Client: A tyrosine on one of the target's strands sits amid the site, with helices and loops nearby. The protein is a type II toxin-antitoxin RelE/ParE family toxin from an unclassified Rhizobium, possibly just one domain, and the binder is a nanobody.

Target: MKVVLTLKAASDLRAINDYISLTDPNAALSIVRRLRASMRALGDMPERFSVLPGYEETGLRRRVEGNHLIIYEISLGRVYIVHVVHGASDLEALLRGRGREQPSDGG

Starting nanobody: QVQLVESGGALVQPGGSLRLSCAASGFTVGDVLMRWYRQAPGKEREWVAGMLPGDDETSYEDSVKGRFTISRDDARNTVYLQMNSLKPEDTAVYYCNVLDYPLYWGQGTQVTVSS

Predicted starting complex, target first:
């Protein structure tokens, strides 16, 4: 199945890279490569990962990659990567267009 | 910053036509996957139509194929749903939605098809 990176998800990846690069550019490169590989792999059996808990009626799904979540949806015969966020975020606010897009410090 | 405002809903007779509008701000409608949903009383919100960014491929739920057409006007940053041959089962509140902010919902616009 074709995997499509939304403009928002592309912006998320750029923000992740820029934030981590401030302290560790090699870690940033490694993390972004793993995220991109995990996204491309969703083209194979995209329904194998869980629906997003609490949002089951939306069709949103998540894949965990390290400390990040890849939020995606299968729609119109394609896999759309909707967001890439740090795991300790206010995800509902982000999905509603109200949230901060900075990585948060996990608790 | 993201805002979607639906309008154009009305009371119409069976067989009638309406055009719904979805005015968007905070993003460009031609760059994102735009879609329409509807929710009848006591039912879950259901997908109606979608339009892919770029090459404008469209897709429709089976019960509306041939009757509804999704389109956009880039100059007005607005998406439309042209609804023809309306039936009582099309009665619902209609919402537009953008994939990038999938949990954002406006107030919607009421369509009532009744004789």

Consultant: That is the target's Tyr80, numbering each chain sequentially rather than by an antibody scheme. All structures and binding changes here come from computation, not from the lab. Each design is compared with the reference, the best so far.

Client: What is the expected effect of Y101R, in the binder's CDR3?

Consultant: It is expected to diminish binding. Tyr101 lies against the target's Arg96 and Gly97, while the arginine design has no reliable pose. Putting a positive charge beside Arg96 may be unfavorable.

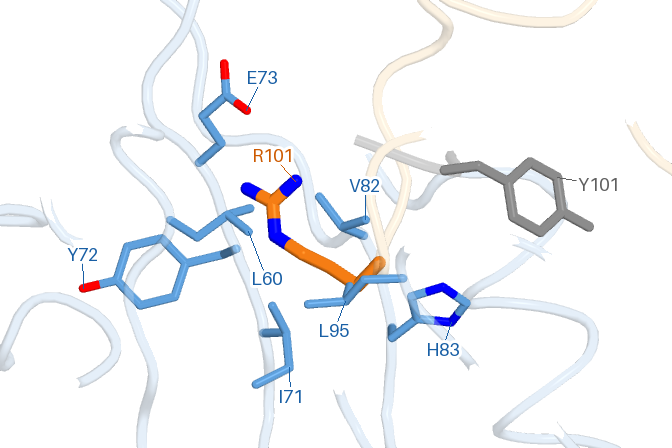
Y101R overlaid on the earlier pose near target Glu73, Val82 and Leu95, with the old side chain gray, the new one orange and target residues blue. These views use one predicted model apiece and draw its polar contacts as dashes; the discussion ignores those that don't recur across predictions.

Client: Which direction does binding move with G50F, in CDR2?

Consultant: Downward, by prediction. Gly50 only grazes the target's Leu76, and with phenylalanine the placement becomes uncertain. There may be no room for a ring.

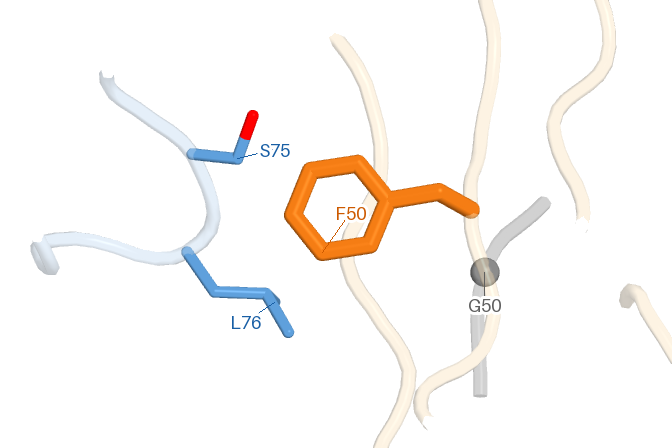
G50F with target Ser75 and Leu76.

Client: What happens when CDR3 carries P102Y?

Consultant: Predicted binding probably deteriorates. Pro102 nestles among the target's hydrophobic Leu60, Val82 and Leu95. Tyrosine yields no dependable complex, perhaps because it is bulkier and gives up proline's restraint on the loop.

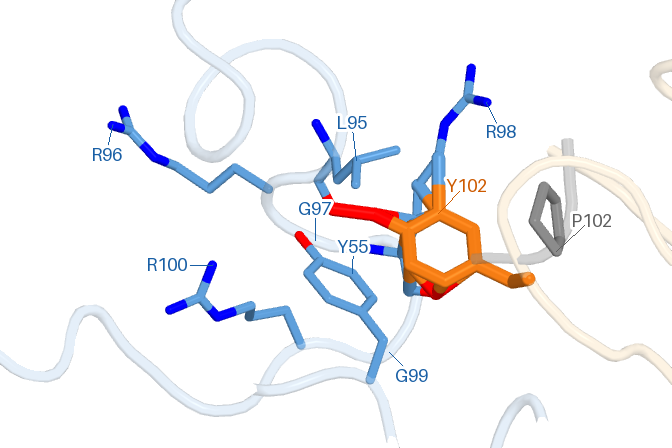
P102Y with target Tyr55, Leu95 and Arg96.

Client: What should I expect from D100E, also in CDR3?

Consultant: Enhanced binding is expected. Asp100 touches the target's Lys8 and hydrogen bonds to its backbone. Glu100 keeps the charge but is longer, meeting Val82 and bonding to His83 through its own backbone. Binder Val2 gains a backbone bond with target Gly97, and Ser59 meets Leu76, while Tyr101 loses Arg96 and Pro102 loses Val82. The gain may come from this wider resettling. This becomes the reference.

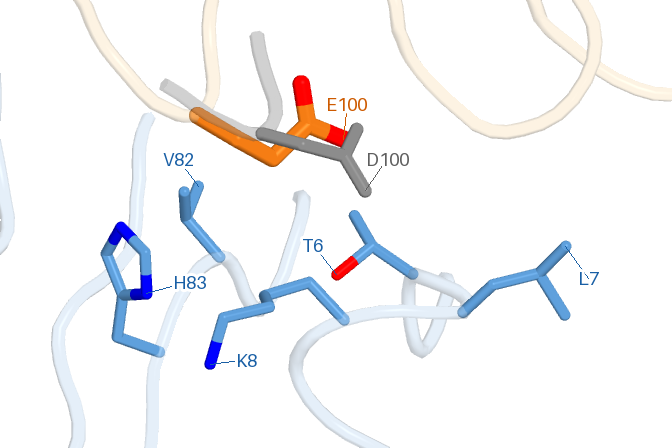
D100E with target Lys8, Val82 and His83.

Client: Which way does binding go with L99H, next door?

Consultant: Sharply downward in the prediction. Leu99 covers the target's Glu73, Tyr80 and Val82, and histidine leaves the pose unresolved. A polar ring seems a poor substitute on this largely nonpolar strand surface.

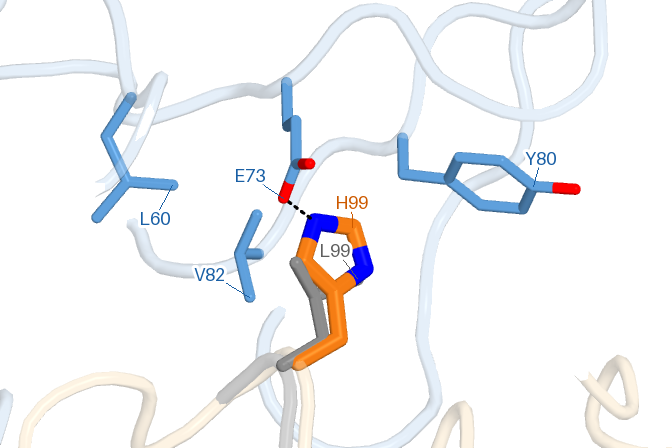
L99H with target Glu73, Tyr80 and Val82.

Client: What happens with D31T, in CDR1?

Consultant: Modelled binding probably stays level. Both side chains rest against the target's Leu7, so the charge appears dispensable. The reference keeps Asp31.

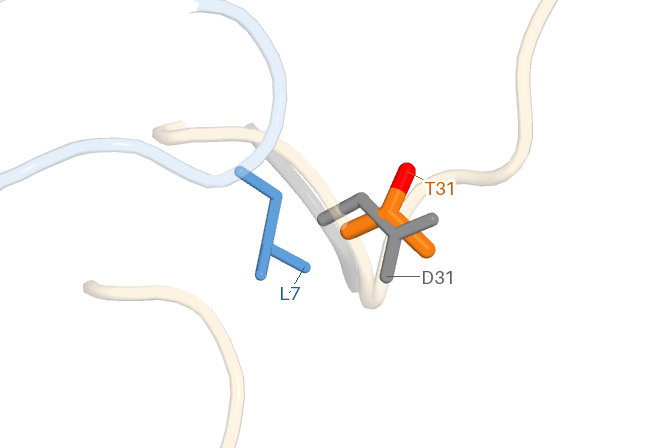
D31T with target Leu7.

Client: What is the expected effect of L33N, in the same loop?

Consultant: It is expected to enhance binding. Leu33 starts out against the target's Leu76 and Tyr80, but has no steady contact in the current reference. The more polar Asn33 just brushes Thr6 and Tyr80, and binder Tyr104 loses Arg96. These contacts don't explain the gain, but the swap carries forward.

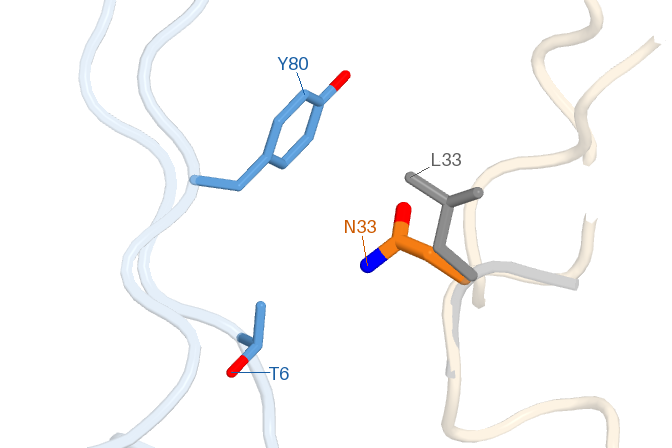
L33N with target Thr6 and Tyr80.

Client: Where does S59Q, in CDR2, take binding?

Consultant: Upward, as computed. Ser59 by now only skims the target's Leu76, whereas glutamine settles against it. The longer side chain plausibly fills the gap, and it joins the reference.

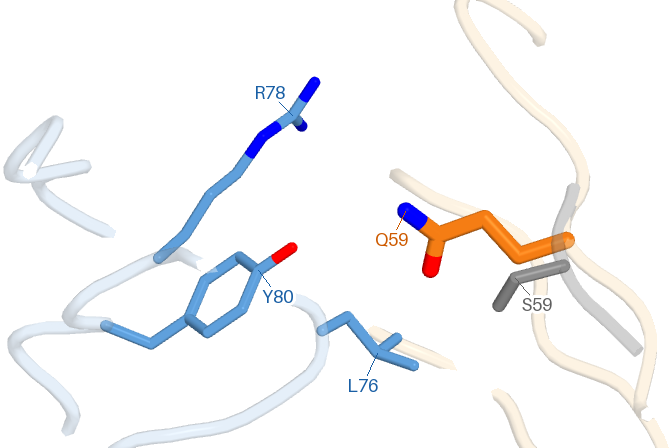
S59Q with target Leu76, Arg78 and Tyr80.

Client: What happens when CDR3 carries both Y101S and L103Q?

Consultant: Predicted binding probably deteriorates a great deal. Tyr101 touches the target's Gly97, while Leu103 sits among Tyr55, Thr58, Glu92, Leu95 and Arg96, with its backbone bonded to Leu95 and Arg96. The new design has no trustworthy pose. Losing nonpolar surface may be the cause, but neither swap can be singled out.

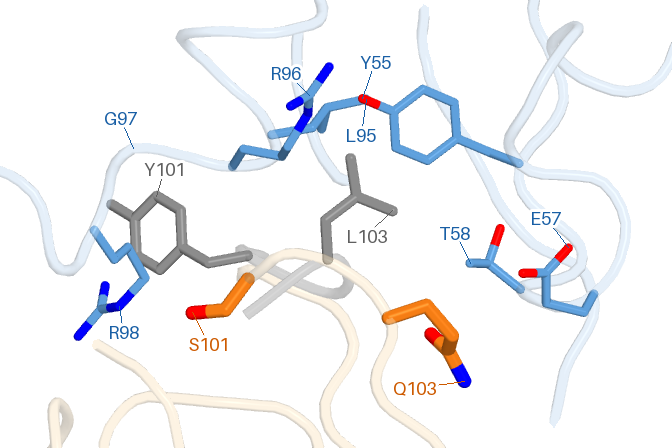
Y101S and L103Q with target Tyr55, Leu95, Arg96 and Gly97.

Client: What do you expect from L103W alone?

Consultant: Greatly diminished binding is expected. Tryptophan keeps most of leucine's neighbors and adds a hydrogen bond to the target's Glu57, but loses Thr58 and the backbone bonds to Leu95 and Arg96. Binder Val2 also lets go of Gly97, and Asp31 of Leu7. The large ring seems to displace the backbone, which the new bond cannot offset.

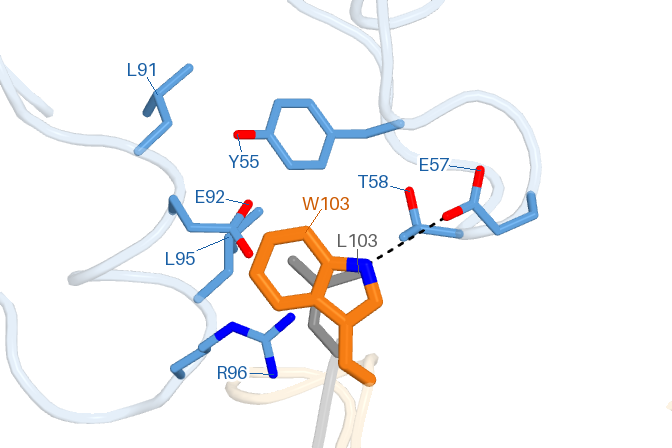
L103W with target Tyr55, Glu57, Leu95 and Arg96.

Client: Which direction does binding move with L99F?

Consultant: Steeply downward, by prediction. Leucine's fit over the target's Glu73, Tyr80 and Val82 gives way to an uncertain pose. Phenylalanine is hydrophobic too, so size and shape likely matter here.

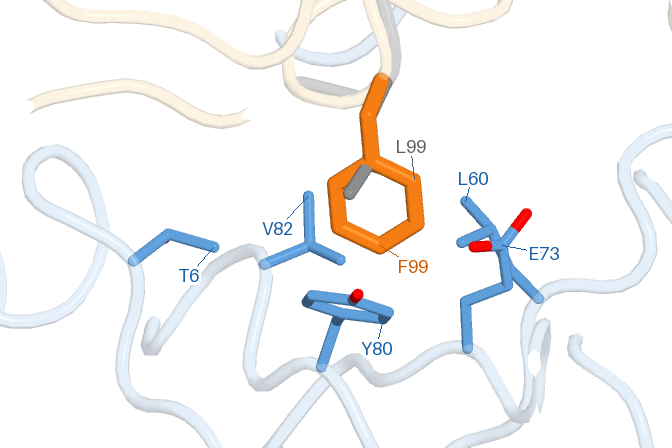
L99F overlaid on the earlier pose with target Glu73, Tyr80 and Val82.

Client: What happens with Q59S and E100D, restoring the starting residues?

Consultant: Computed binding probably deteriorates markedly. Gln59 meets the target's Leu76, while Glu100 now touches Lys8 and Val82 and keeps its backbone bond to His83. With both shortened, no convincing pose emerges. That agrees with their earlier individual gains, though the loss can't be divided between them.

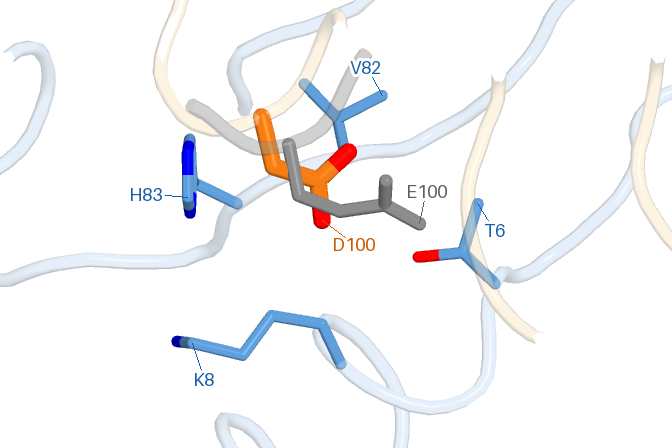
E100D with target Lys8, Val82 and His83.

Client: What is the expected effect of E100R?

Consultant: It is expected to diminish binding severely, and the pose is doubtful. Arginine replaces an acid beside the target's Lys8, so repulsion is plausible. Since aspartate also ranks below glutamate, length seems to count alongside charge.

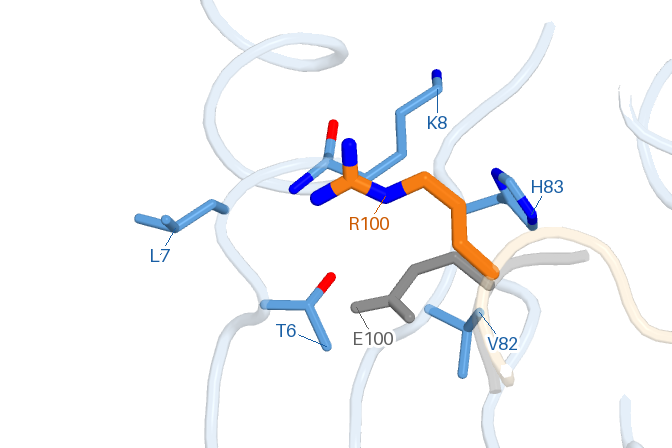
E100R overlaid on the earlier pose with target Lys8, Val82 and His83.

Client: Which way does Y101L move binding?

Consultant: Far downward in the prediction, with no secure placement. Tyr101's modest contact with the target's Gly97 hardly explains that. Arginine also fares poorly here, so the aromatic ring may matter, perhaps by supporting the loop.

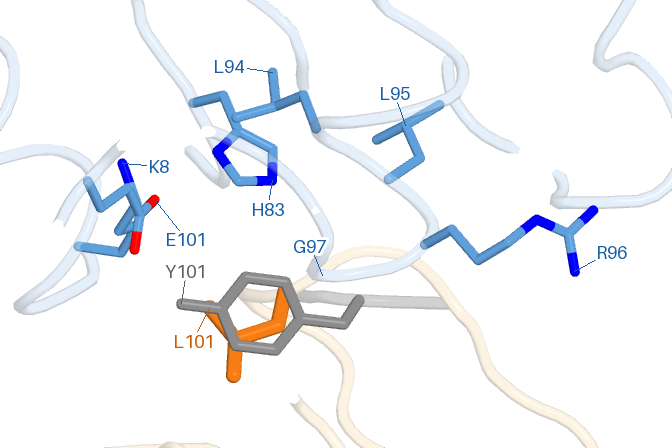
Y101L overlaid on the earlier pose with target Leu95, Arg96 and Gly97.

Client: What happens with E57Q in CDR2 together with L99R?

Consultant: Modelled binding probably deteriorates badly, and the complex is unresolved. Binder Glu57 forms a salt bridge with the target's Arg78, which neutral glutamine cannot keep. Arginine puts a charge where Leu99 covers Tyr80 and Val82, albeit near the acidic Glu73. Either swap could be responsible.

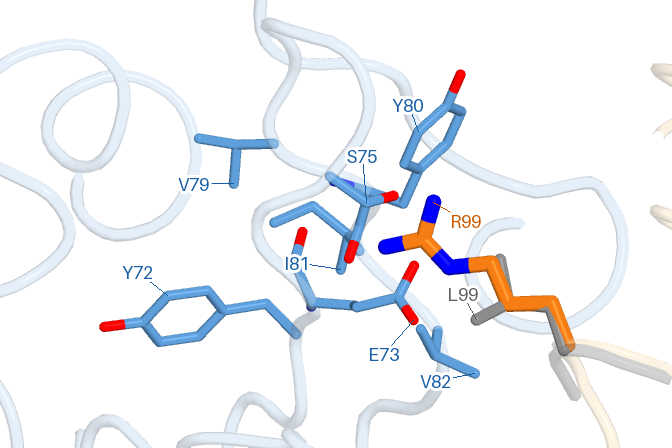
L99R overlaid on the earlier pose with target Glu73, Tyr80 and Val82.

Client: What should I expect from G26H with D31S, both in CDR1?

Consultant: Essentially no effect on binding is expected. Gly26 has no steady partner, and histidine only grazes the target's Glu101. Ser31 touches Leu7 more lightly than aspartate does, and binder Leu103 loses Thr58. The reference stands.

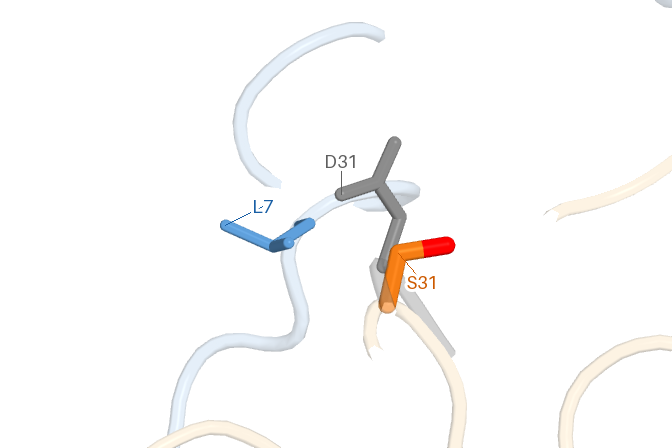
D31S with target Leu7.

Client: And which direction with G26N and D31L?

Consultant: Upward, as computed. Asn26, like glycine, has no steady partner, and Leu31 has only a glancing contact with the target's Leu7, lighter than aspartate's. Elsewhere, binder Pro53 gains Leu7, Gln1 meets Arg96, Val2 moves its backbone bond from Gly97 to Arg96, and Leu103 loses Thr58. The benefit may be indirect, and neither swap can be credited alone. Both enter the reference.

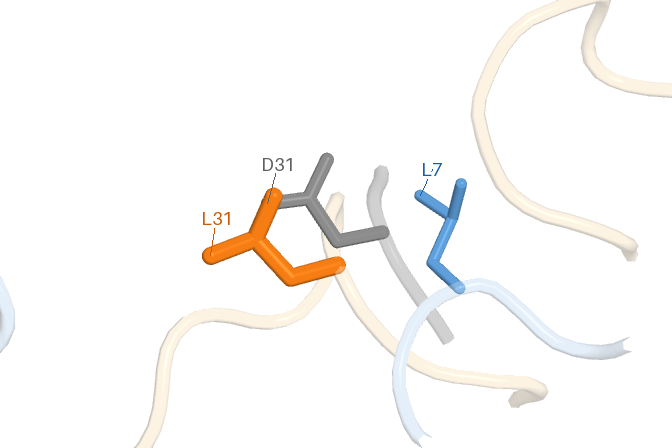
D31L with target Leu7.

Client: Which design is best overall?

Consultant: That last one, carrying G26N, D31L, L33N, S59Q and D100E. It is predicted to bind far better than the start, with a confidently modelled interface.

Final nanobody: QVQLVESGGALVQPGGSLRLSCAASNFTVGLVNMRWYRQAPGKEREWVAGMLPGDDETQYEDSVKGRFTISRDDARNTVYLQMNSLKPEDTAVYYCNVLEYPLYWGQGTQVTVSS

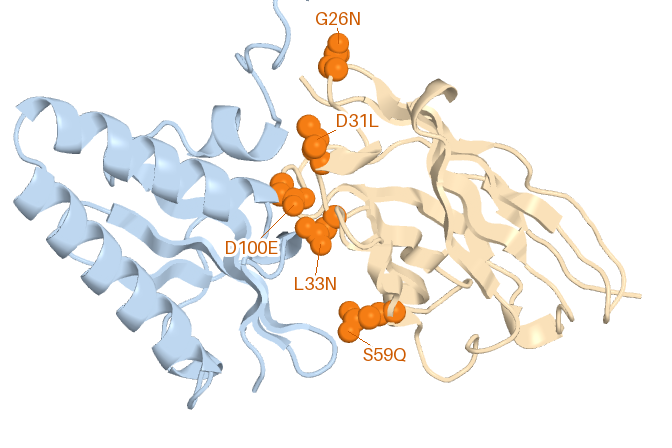
The whole final complex, with the target pale blue, the binder pale orange and side chains that differ from the start as orange spheres.

Client: So what does this target want from a binder?

Consultant: The predictions favor a closely fitted CDR3: leucine at 99 over the target's Tyr80 and Val82, glutamate at 100 beside Lys8, tyrosine at 101 by Gly97, proline at 102 against Thr58 and Leu95, and leucine at 103 by Tyr55, its backbone bonded to Leu95.

Around that core, they favor glutamine at 59, which in the final model touches the target's Leu76 and hydrogen bonds to Tyr80, and asparagine at 33. Binder Arg35 and Glu57 form salt bridges with target Glu73 and Arg78, while Trp47 meets Leu76 and Leu52 meets Tyr80, though none of these is tested alone. Positions 26 and 31 are more tolerant, with asparagine and leucine favored as a pair.

The predictions argue against bulky rings at 50, 99, 102 and 103, arginine at 100 or 101, giving up Tyr101's ring, and shortening Gln59 and Glu100.